Side-chain substitutions in a minibinder against a Weissella acetyltransferase

The target acetyltransferase: MEIEIRLAEDEDTVNLLILMQKLMDESDTFTLEQDLTSLQVEQTADNIERLNSTANNILLVAAGDNQELFGVISAAALPGHPRIAEVGMAVLKKVQGHGLAQALLAEVIDWANDYSSVDQLFLTVQSHNQRAIHIYEKMGFQKITDSNRTLVNSRGLEVRAFDMVLPIEELGV

The starting 82-residue minibinder: MSDELKAYIESVMDAKGYEVGESAVKFIKQLMKLSNDNNSWMGRLMVRLFFPGLSDDEKEVVIEVFEYYGKDDVAEILKSRL

Backbone model:
Amino acid sequence: MEIEIRLAEDEDTVNLLILMQKLMDESDTFTLEQDLTSLQVEQTADNIERLNSTANNILLVAAGDNQELFGVISAAALPGHPRIAEVGMAVLKKVQGHGLAQALLAEVIDWANDYSSVDQLFLTVQSHNQRAIHIYEKMGFQKITDSNRTLVNSRGLEVRAFDMVLPIEELGV
Amino acid sequence: MSDELKAYIESVMDAKGYEVGESAVKFIKQLMKLSNDNNSWMGRLMVRLFFPGLSDDEKEVVIEVFEYYGKDDVAEILKSRL
């Protein structure tokens, strides 16, 4: 099976909802009681195209046979900061360890450099997630000094996190 | 506590004379859970995908609920998507 990294499209809406449900079910930090696919899918059909039509947001998916989705990455402008995009990504456990998360991130970085209006990629990572931290550092993200903090999840468990940044230089001003 | 959020949503609906669909209630519950778990990137993605599809009345209720529960950062994100 061959996996393609591409822009999310409006026809991906149902499969993206399925992917998000699977990713949340795999997470140790929370449990969903509601099926996300019960949301009104028609009402969301144009939202992916609108997101990807901007200069400071992107949504990419890792799609396999029959358009099944195995991973997702978003870069999305922070409120009030149109030149800073927050990155978030996740890959299903069954396809982890094959460089897919790194490939997704590389595509967002290429978009940031070549097509976007942003000058900074930003993310928050949990301190225990050494795999993700290694990927981010390898791709050039740098820890933001004094961003360490303790968060408390809905189960009352403490989770440590920090922020990382990747400056985006505009070539040929 | 499980039904307190739903009761508040219903009280806002009654006060405004709005009808809010089951999808909007599910959206509020899921986004509140993500916010309480500090899963901000998934919550932002959920807002981007689903919030624009809500009616104007539903959007107003959603924002008011998050303001009431002191989730001003989430409410700001929601307002930016109006």
């Amino acid at each position: 099976m061959e996996i393609e990294i591409r822009l999310a499209e409006d026809e991906d809406t149902v499969n993206l909802l399925i992917l998000m449900q699977k990713l949340m079910d795999e997470s140790d930090t929370f449990t969903l009681e509601q099926d996300l696919t019960s949301l009104q899918v028609e009402q969301t059909a144009d939202n992916i195209e609108r997101l990807n039509s901007t200069a400071n947001n992107i949504l990419l998916v890792a799609a396999g046979d029959n358009q099944e989705l195995f991973g997702v990455i978003s870069a999305a402008a922070l409120p009030g900061h149109p030149r800073i995009a927050e990155v978030g990504m996740a890959v299903l456990k069954k396809v982890q360890g094959h460089g897919l998360a790194q490939a997704l991130l590389a595509e967002v970085i290429d978009w940031a450099n070549d097509y976007s209006s942003v000058d900074q990629l930003f993310l928050t990572v949990q301190s225990h997630n050494q795999r993700a931290i290694h990927i981010y550092e390898k791709m050039g993200f740098q820890k933001i000094t004094d961003s360490n903090r303790t968060l408390v999840n809905s189960r009352g468990l403490e989770v440590r996190a920090f922020d990382m940044v990747l400056p985006i230089e505009e070539l040929g001003v | 506590m499980s039904d307190e959020l739903k009761a508040y949503i219903e009280s806002v609906m009654d006060a405004k004379g709005y009808e809010v669909g089951e999808s909007a209630v599910k959206f509020i519950k899921q986004l509140m859970k993500l916010s309480n778990d500090n899963n901000s990137w998934m919550g932002r993605l959920m807002v981007r995908l689903f919030f624009p599809g809500l009616s104007d009345d539903e959007k107003e209720v959603v924002i008011e609920v998050f303001e009431y529960y002191g989730k001003d950062d989430v409410a700001e994100i929601l307002k930016s998507r109006l």

The binder meets the target mainly through its second and third helices. The site is largely nonpolar, with target L17, M20, M24, L36 and L51 on helices and L59, A76 and G88 on strands, alongside polar S38, E86 and S154. Nothing here is measured in a lab: structures and outcomes alike are computed predictions. Each step is compared with the working design, the best so far.

Step 1 makes Q30→L in helix 2, where the glutamine rests against target L36. The variant is predicted to form a tighter complex than the starting design. Leucine keeps that contact and adds target M24 and L32, a greasy patch that probably suits it better than an amide. The substitution is carried forward.

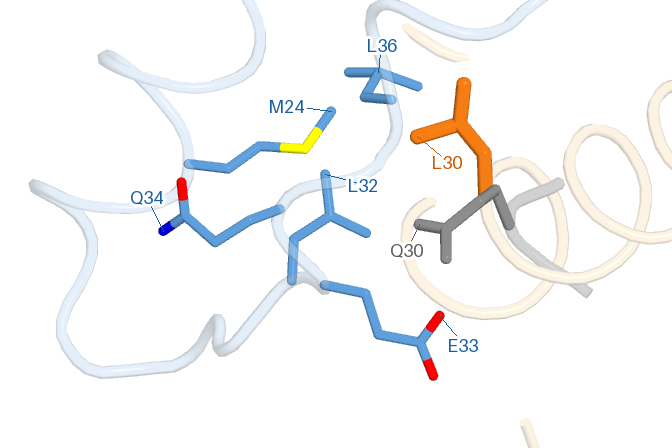
Q30→L near target M24, L32 and L36, with the old side chain gray, the new one orange and target residues blue. Throughout, dashed lines are the polar contacts of just the one model drawn; only those that persist from model to model count as bonds in the text.

Step 2 pairs R48→Q and F50→V in helix 3. The arginine touches target L51 and hydrogen-bonds to N57, while the phenylalanine lies against target L17, L39 and T44. Together they leave predicted binding about unchanged. Glutamine retains target L51, and valine only grazes L39 and V41. New contacts elsewhere may offset the losses. Neither is kept.

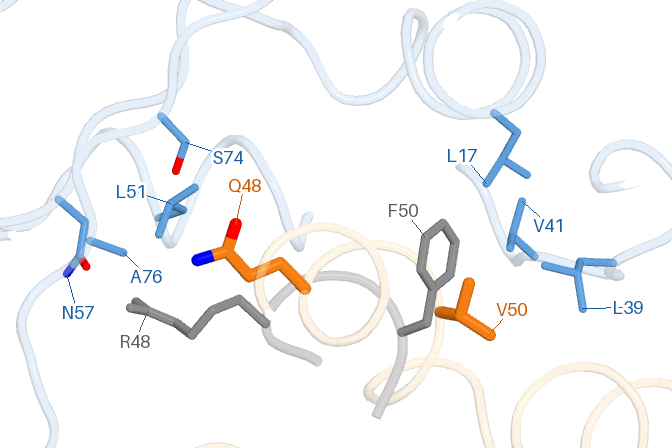
R48→Q and F50→V with target L17, L39, L51 and N57.

Step 3 tries L49→F in helix 3, at a residue with a backbone hydrogen bond to target N47. This binder is expected to bind less avidly than the working design. The ring reaches target L51 and L59, but the binder shifts and loses hydrogen bonds to target S38 and S154, suggesting that the extra bulk fits poorly.

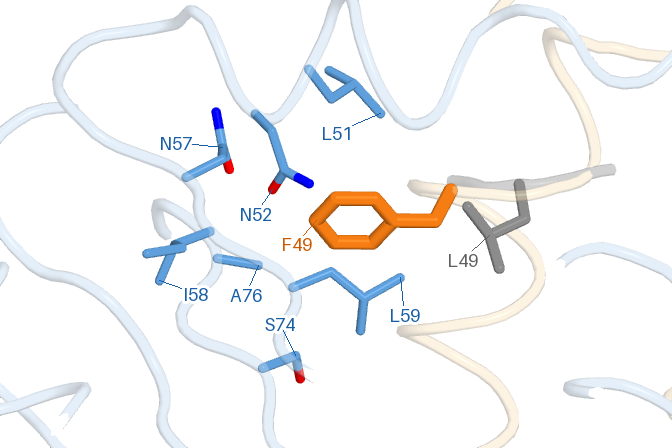
L49→F beside target L51 and L59.

Step 4 makes K26→N in helix 2, where lysine hydrogen-bonds to target S38. Introducing it keeps predicted affinity about the same. Asparagine makes that bond too, so the positive charge seems dispensable. The working design stands.

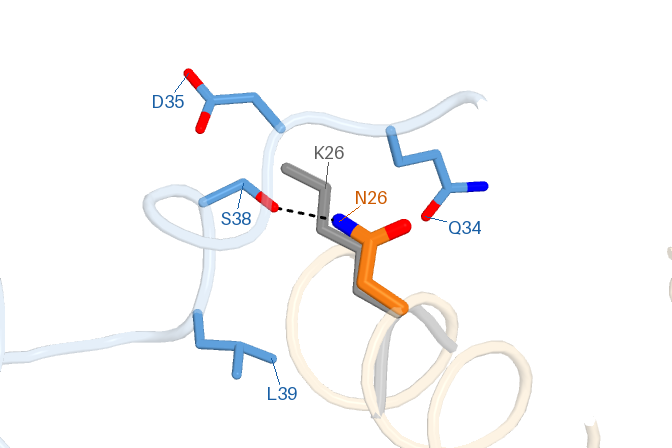
K26→N near target Q34 and S38.

Step 5 combines Y18→S, at a loop position without steady target contact, and K26→D, again replacing the partner of target S38. The modelled complex is about as tight as the working design's. Serine makes no steady contact either, while aspartate keeps the bond, touches target L39 and adds a backbone hydrogen bond to Q34. Position 26 appears tolerant of different polar groups. Neither is adopted here.

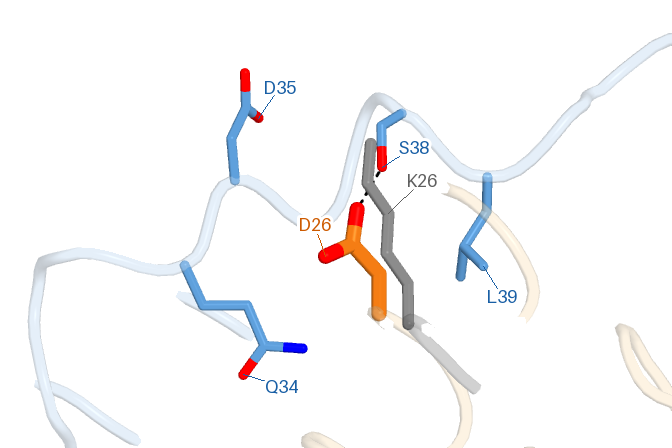
K26→D with target Q34, S38 and L39.

Step 6 joins K26→D, at that same contact with target S38, to L54→Y, in a loop where leucine has no steady partner. The pair strengthens predicted binding. Aspartate hydrogen-bonds to target S38 and Q34 and rests against the latter, while tyrosine just brushes target L39. The previous step hints that tyrosine matters, but it is never tried alone and its faint contact explains little. Both are carried forward.

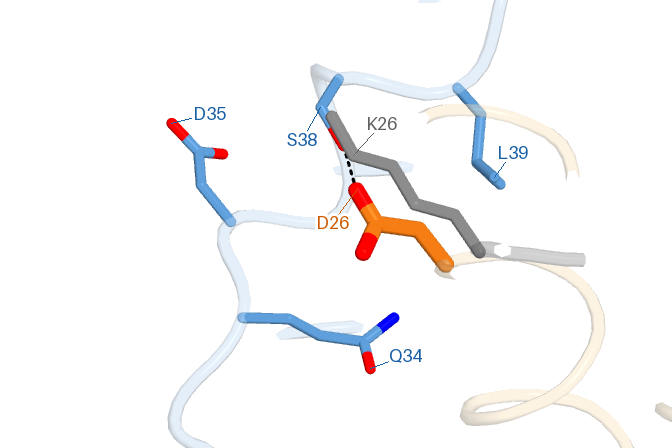
K26→D beside target Q34, D35 and S38.

Step 7 makes M42→I in helix 3, where methionine lies against target M20. The variant is expected to bind less avidly than the working design. Isoleucine scarcely reaches that residue, and binder D37 loses a hydrogen bond to target S154. A long, flexible chain probably spans this gap better than a branched one.

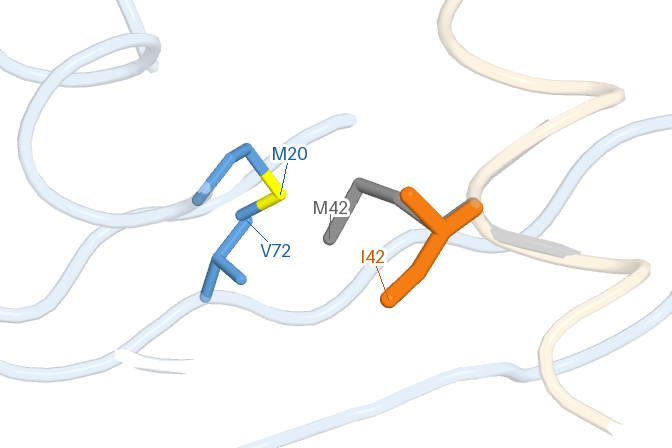
M42→I near target M20 and V72.

Step 8 tries L45→Y in helix 3, where leucine contacts target L59. Introducing it sharply lowers predicted affinity. Tyrosine touches target L51 and S74 as well as L59, while binder F50 loses target T13. The large ring likely crowds this spot against the target's strands, despite its added contacts.

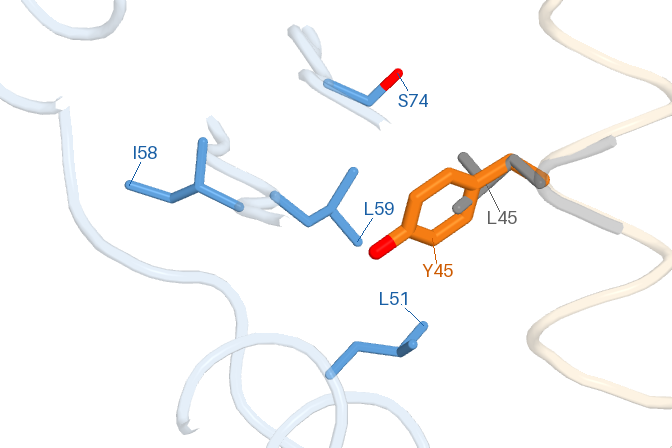
L45→Y among target L51, L59 and S74.

Step 9 makes F50→K, replacing a ring that sits against target T13, L17 and L39. The complex is predicted to be looser than the working design's. Lysine still touches target L39 and hydrogen-bonds to the backbone there and at V41, but these bonds probably cannot repay the cost of putting a charge on a mostly nonpolar patch.

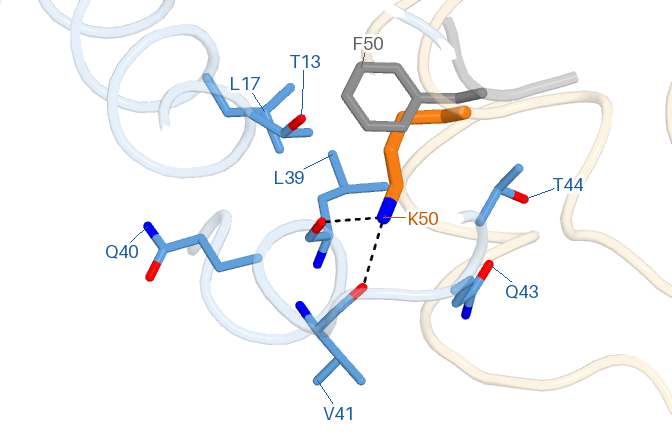
F50→K with target T13, L17, L39 and V41.

Step 10 makes W41→V in helix 3, where tryptophan covers target G88 and M89. The substitution weakens computed binding. Valine contacts target E86, V87 and G88 but not M89. Glycine leaves an open surface on a strand, which a broad ring plausibly fills better.

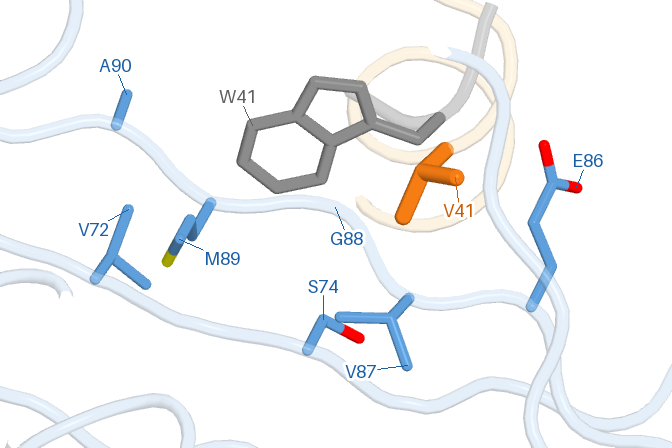
W41→V over target E86, V87, G88 and M89.

Step 11 tries L34→E in helix 2, where leucine has no steady target contact in the working design. This binder is expected to bind less avidly. Glutamate meets target M24, while binder N36 and D37 lose hydrogen bonds to target S154. A charge beside nonpolar methionine may unsettle this end of the helix.

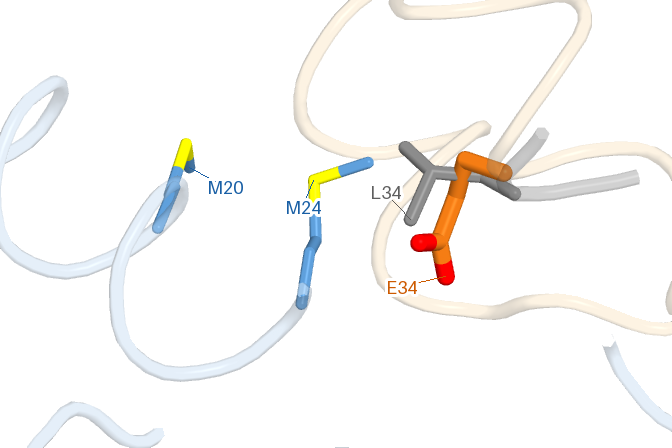
L34→E near target M20 and M24.

Step 12 combines S23→A and L30→M in helix 2. Serine skims target S38 and L39, and leucine nestles among target M20, M24 and L36. Introducing both lowers predicted affinity. Alanine settles on target L39, while methionine retains only L36. Thinner packing at position 30 is a plausible cause, though neither substitution is isolated.

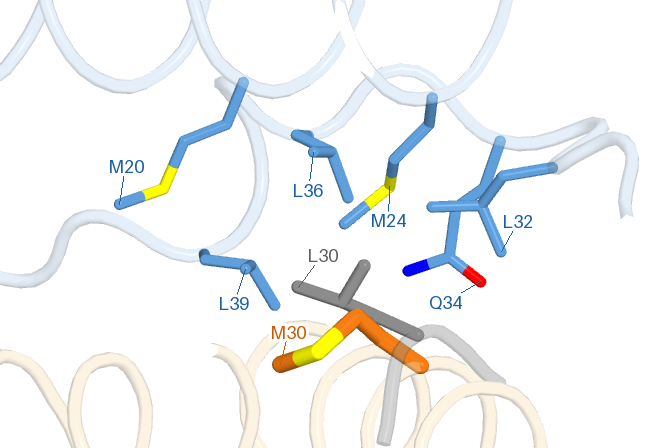
L30→M with target M20, M24 and L36.

Step 13 pairs N38→E, in the loop touching target L151, with R44→I, in helix 3 where arginine forms a salt bridge to target E86. The modelled complex is less tight than the working design's. Glutamate hydrogen-bonds to target Q126 and touches N153, while isoleucine hardly reaches target A76 and E86. The salt bridge is gone, as are hydrogen bonds to target S154, and either loss could contribute.

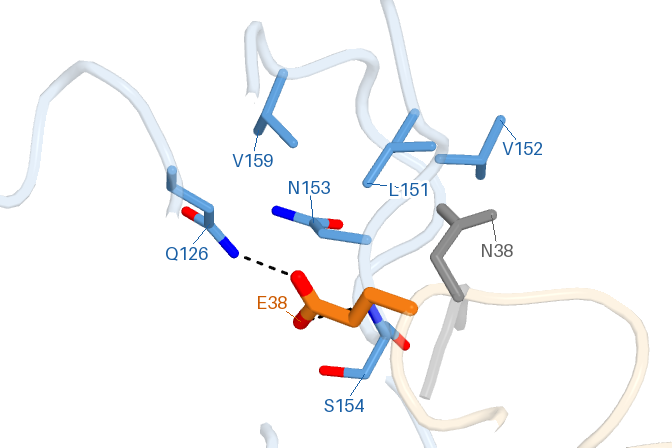
N38→E near target Q126, L151 and N153.

Step 14 combines L34→I, at a leucine lacking steady contact, with L45→F, at the one against target L59. Together they greatly weaken predicted binding. Isoleucine meets target F30, and phenylalanine touches target M20, L59 and V72. Their effects cannot be separated, but the resemblance to L45→Y suggests crowding by a ring, with or without a hydroxyl.

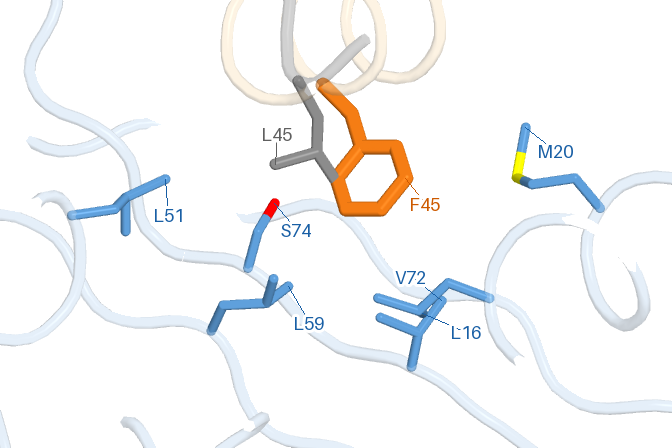
L45→F among target M20, L59 and V72.

Step 15 makes R48→Y, where arginine hydrogen-bonds to target N57. This binder is expected to bind more avidly than the working design. Tyrosine lies against target L51 and A76 and hydrogen-bonds to the backbone of A77, while binder S40 gains a bond to target E86. A ring with a polar tip seems to suit this nonpolar surface edged by exposed backbone. The substitution is kept.

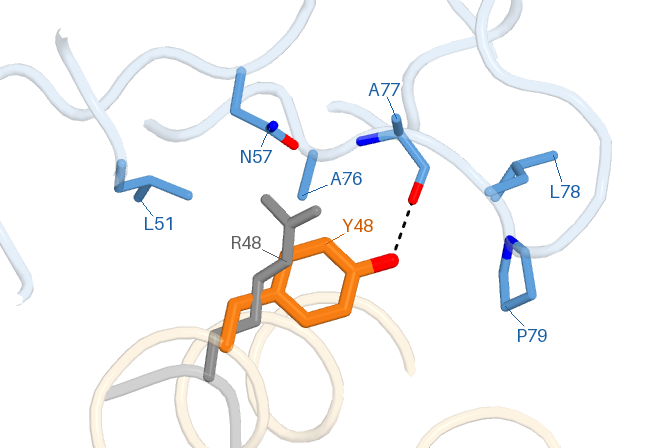
R48→Y with target L51, N57, A76 and A77.

Step 16 pairs N38→F with M42→I. Asparagine touches target L151 and hydrogen-bonds to the backbone of V152, while methionine contacts target M20. Introducing the pair lowers predicted affinity. Phenylalanine rests on target Q126 and L151 without that bond, and isoleucine still meets target M20. Since M42→I is unfavorable alone, the ring's share is unclear.

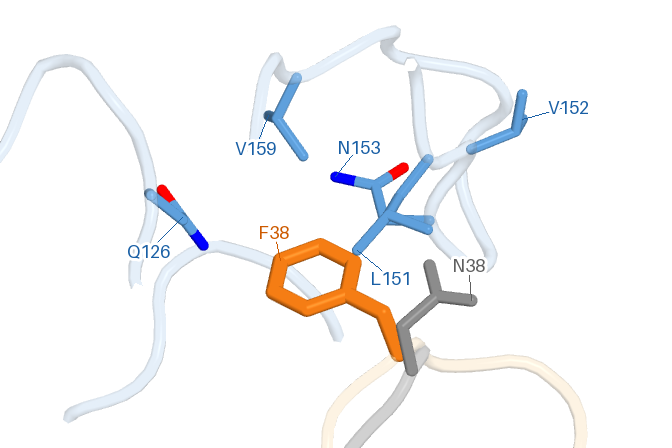
N38→F beside target Q126, L151 and V152.

The best design overall carries K26→D, Q30→L, R48→Y and L54→Y. It is predicted to bind far better than the start, with a confidently modelled interface.

Its sequence: MSDELKAYIESVMDAKGYEVGESAVDFIKLLMKLSNDNNSWMGRLMVYLFFPGYSDDEKEVVIEVFEYYGKDDVAEILKSRL

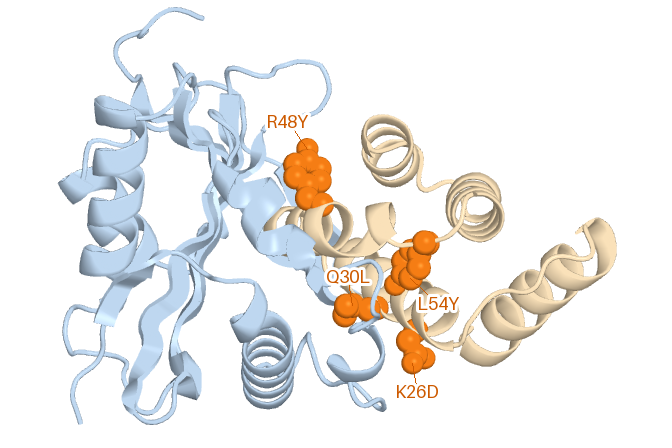
The final complex, with the target pale blue, the binder pale orange and side chains that differ from the start as orange spheres.

Against this target, the predictions favor nonpolar side chains of well-matched size, bordered by hydrogen bonds. The clearest preferences are leucine at binder position 30, against target M24 and L36, and tyrosine at 48, reaching target L51, A76 and the A77 backbone. Helix 3 also does best with broad tryptophan at 41, flexible methionine at 42 and leucines at 45 and 49. Position 50 appears to want a nonpolar residue, with valine tolerated alongside R48→Q.

At the edges, binder position 26 accepts several polar partners for target S38, and aspartate there is favored together with Y54. The bonds from binder N36 and D37 to target S154, N38 to target V152 and R44 to target E86 look worth preserving, though none is tested alone. The predictions argue against aromatic rings at 45 or 49, glutamate at 34, lysine at 50, and short, branched residues at 41 or 42, even where such changes bring new contacts.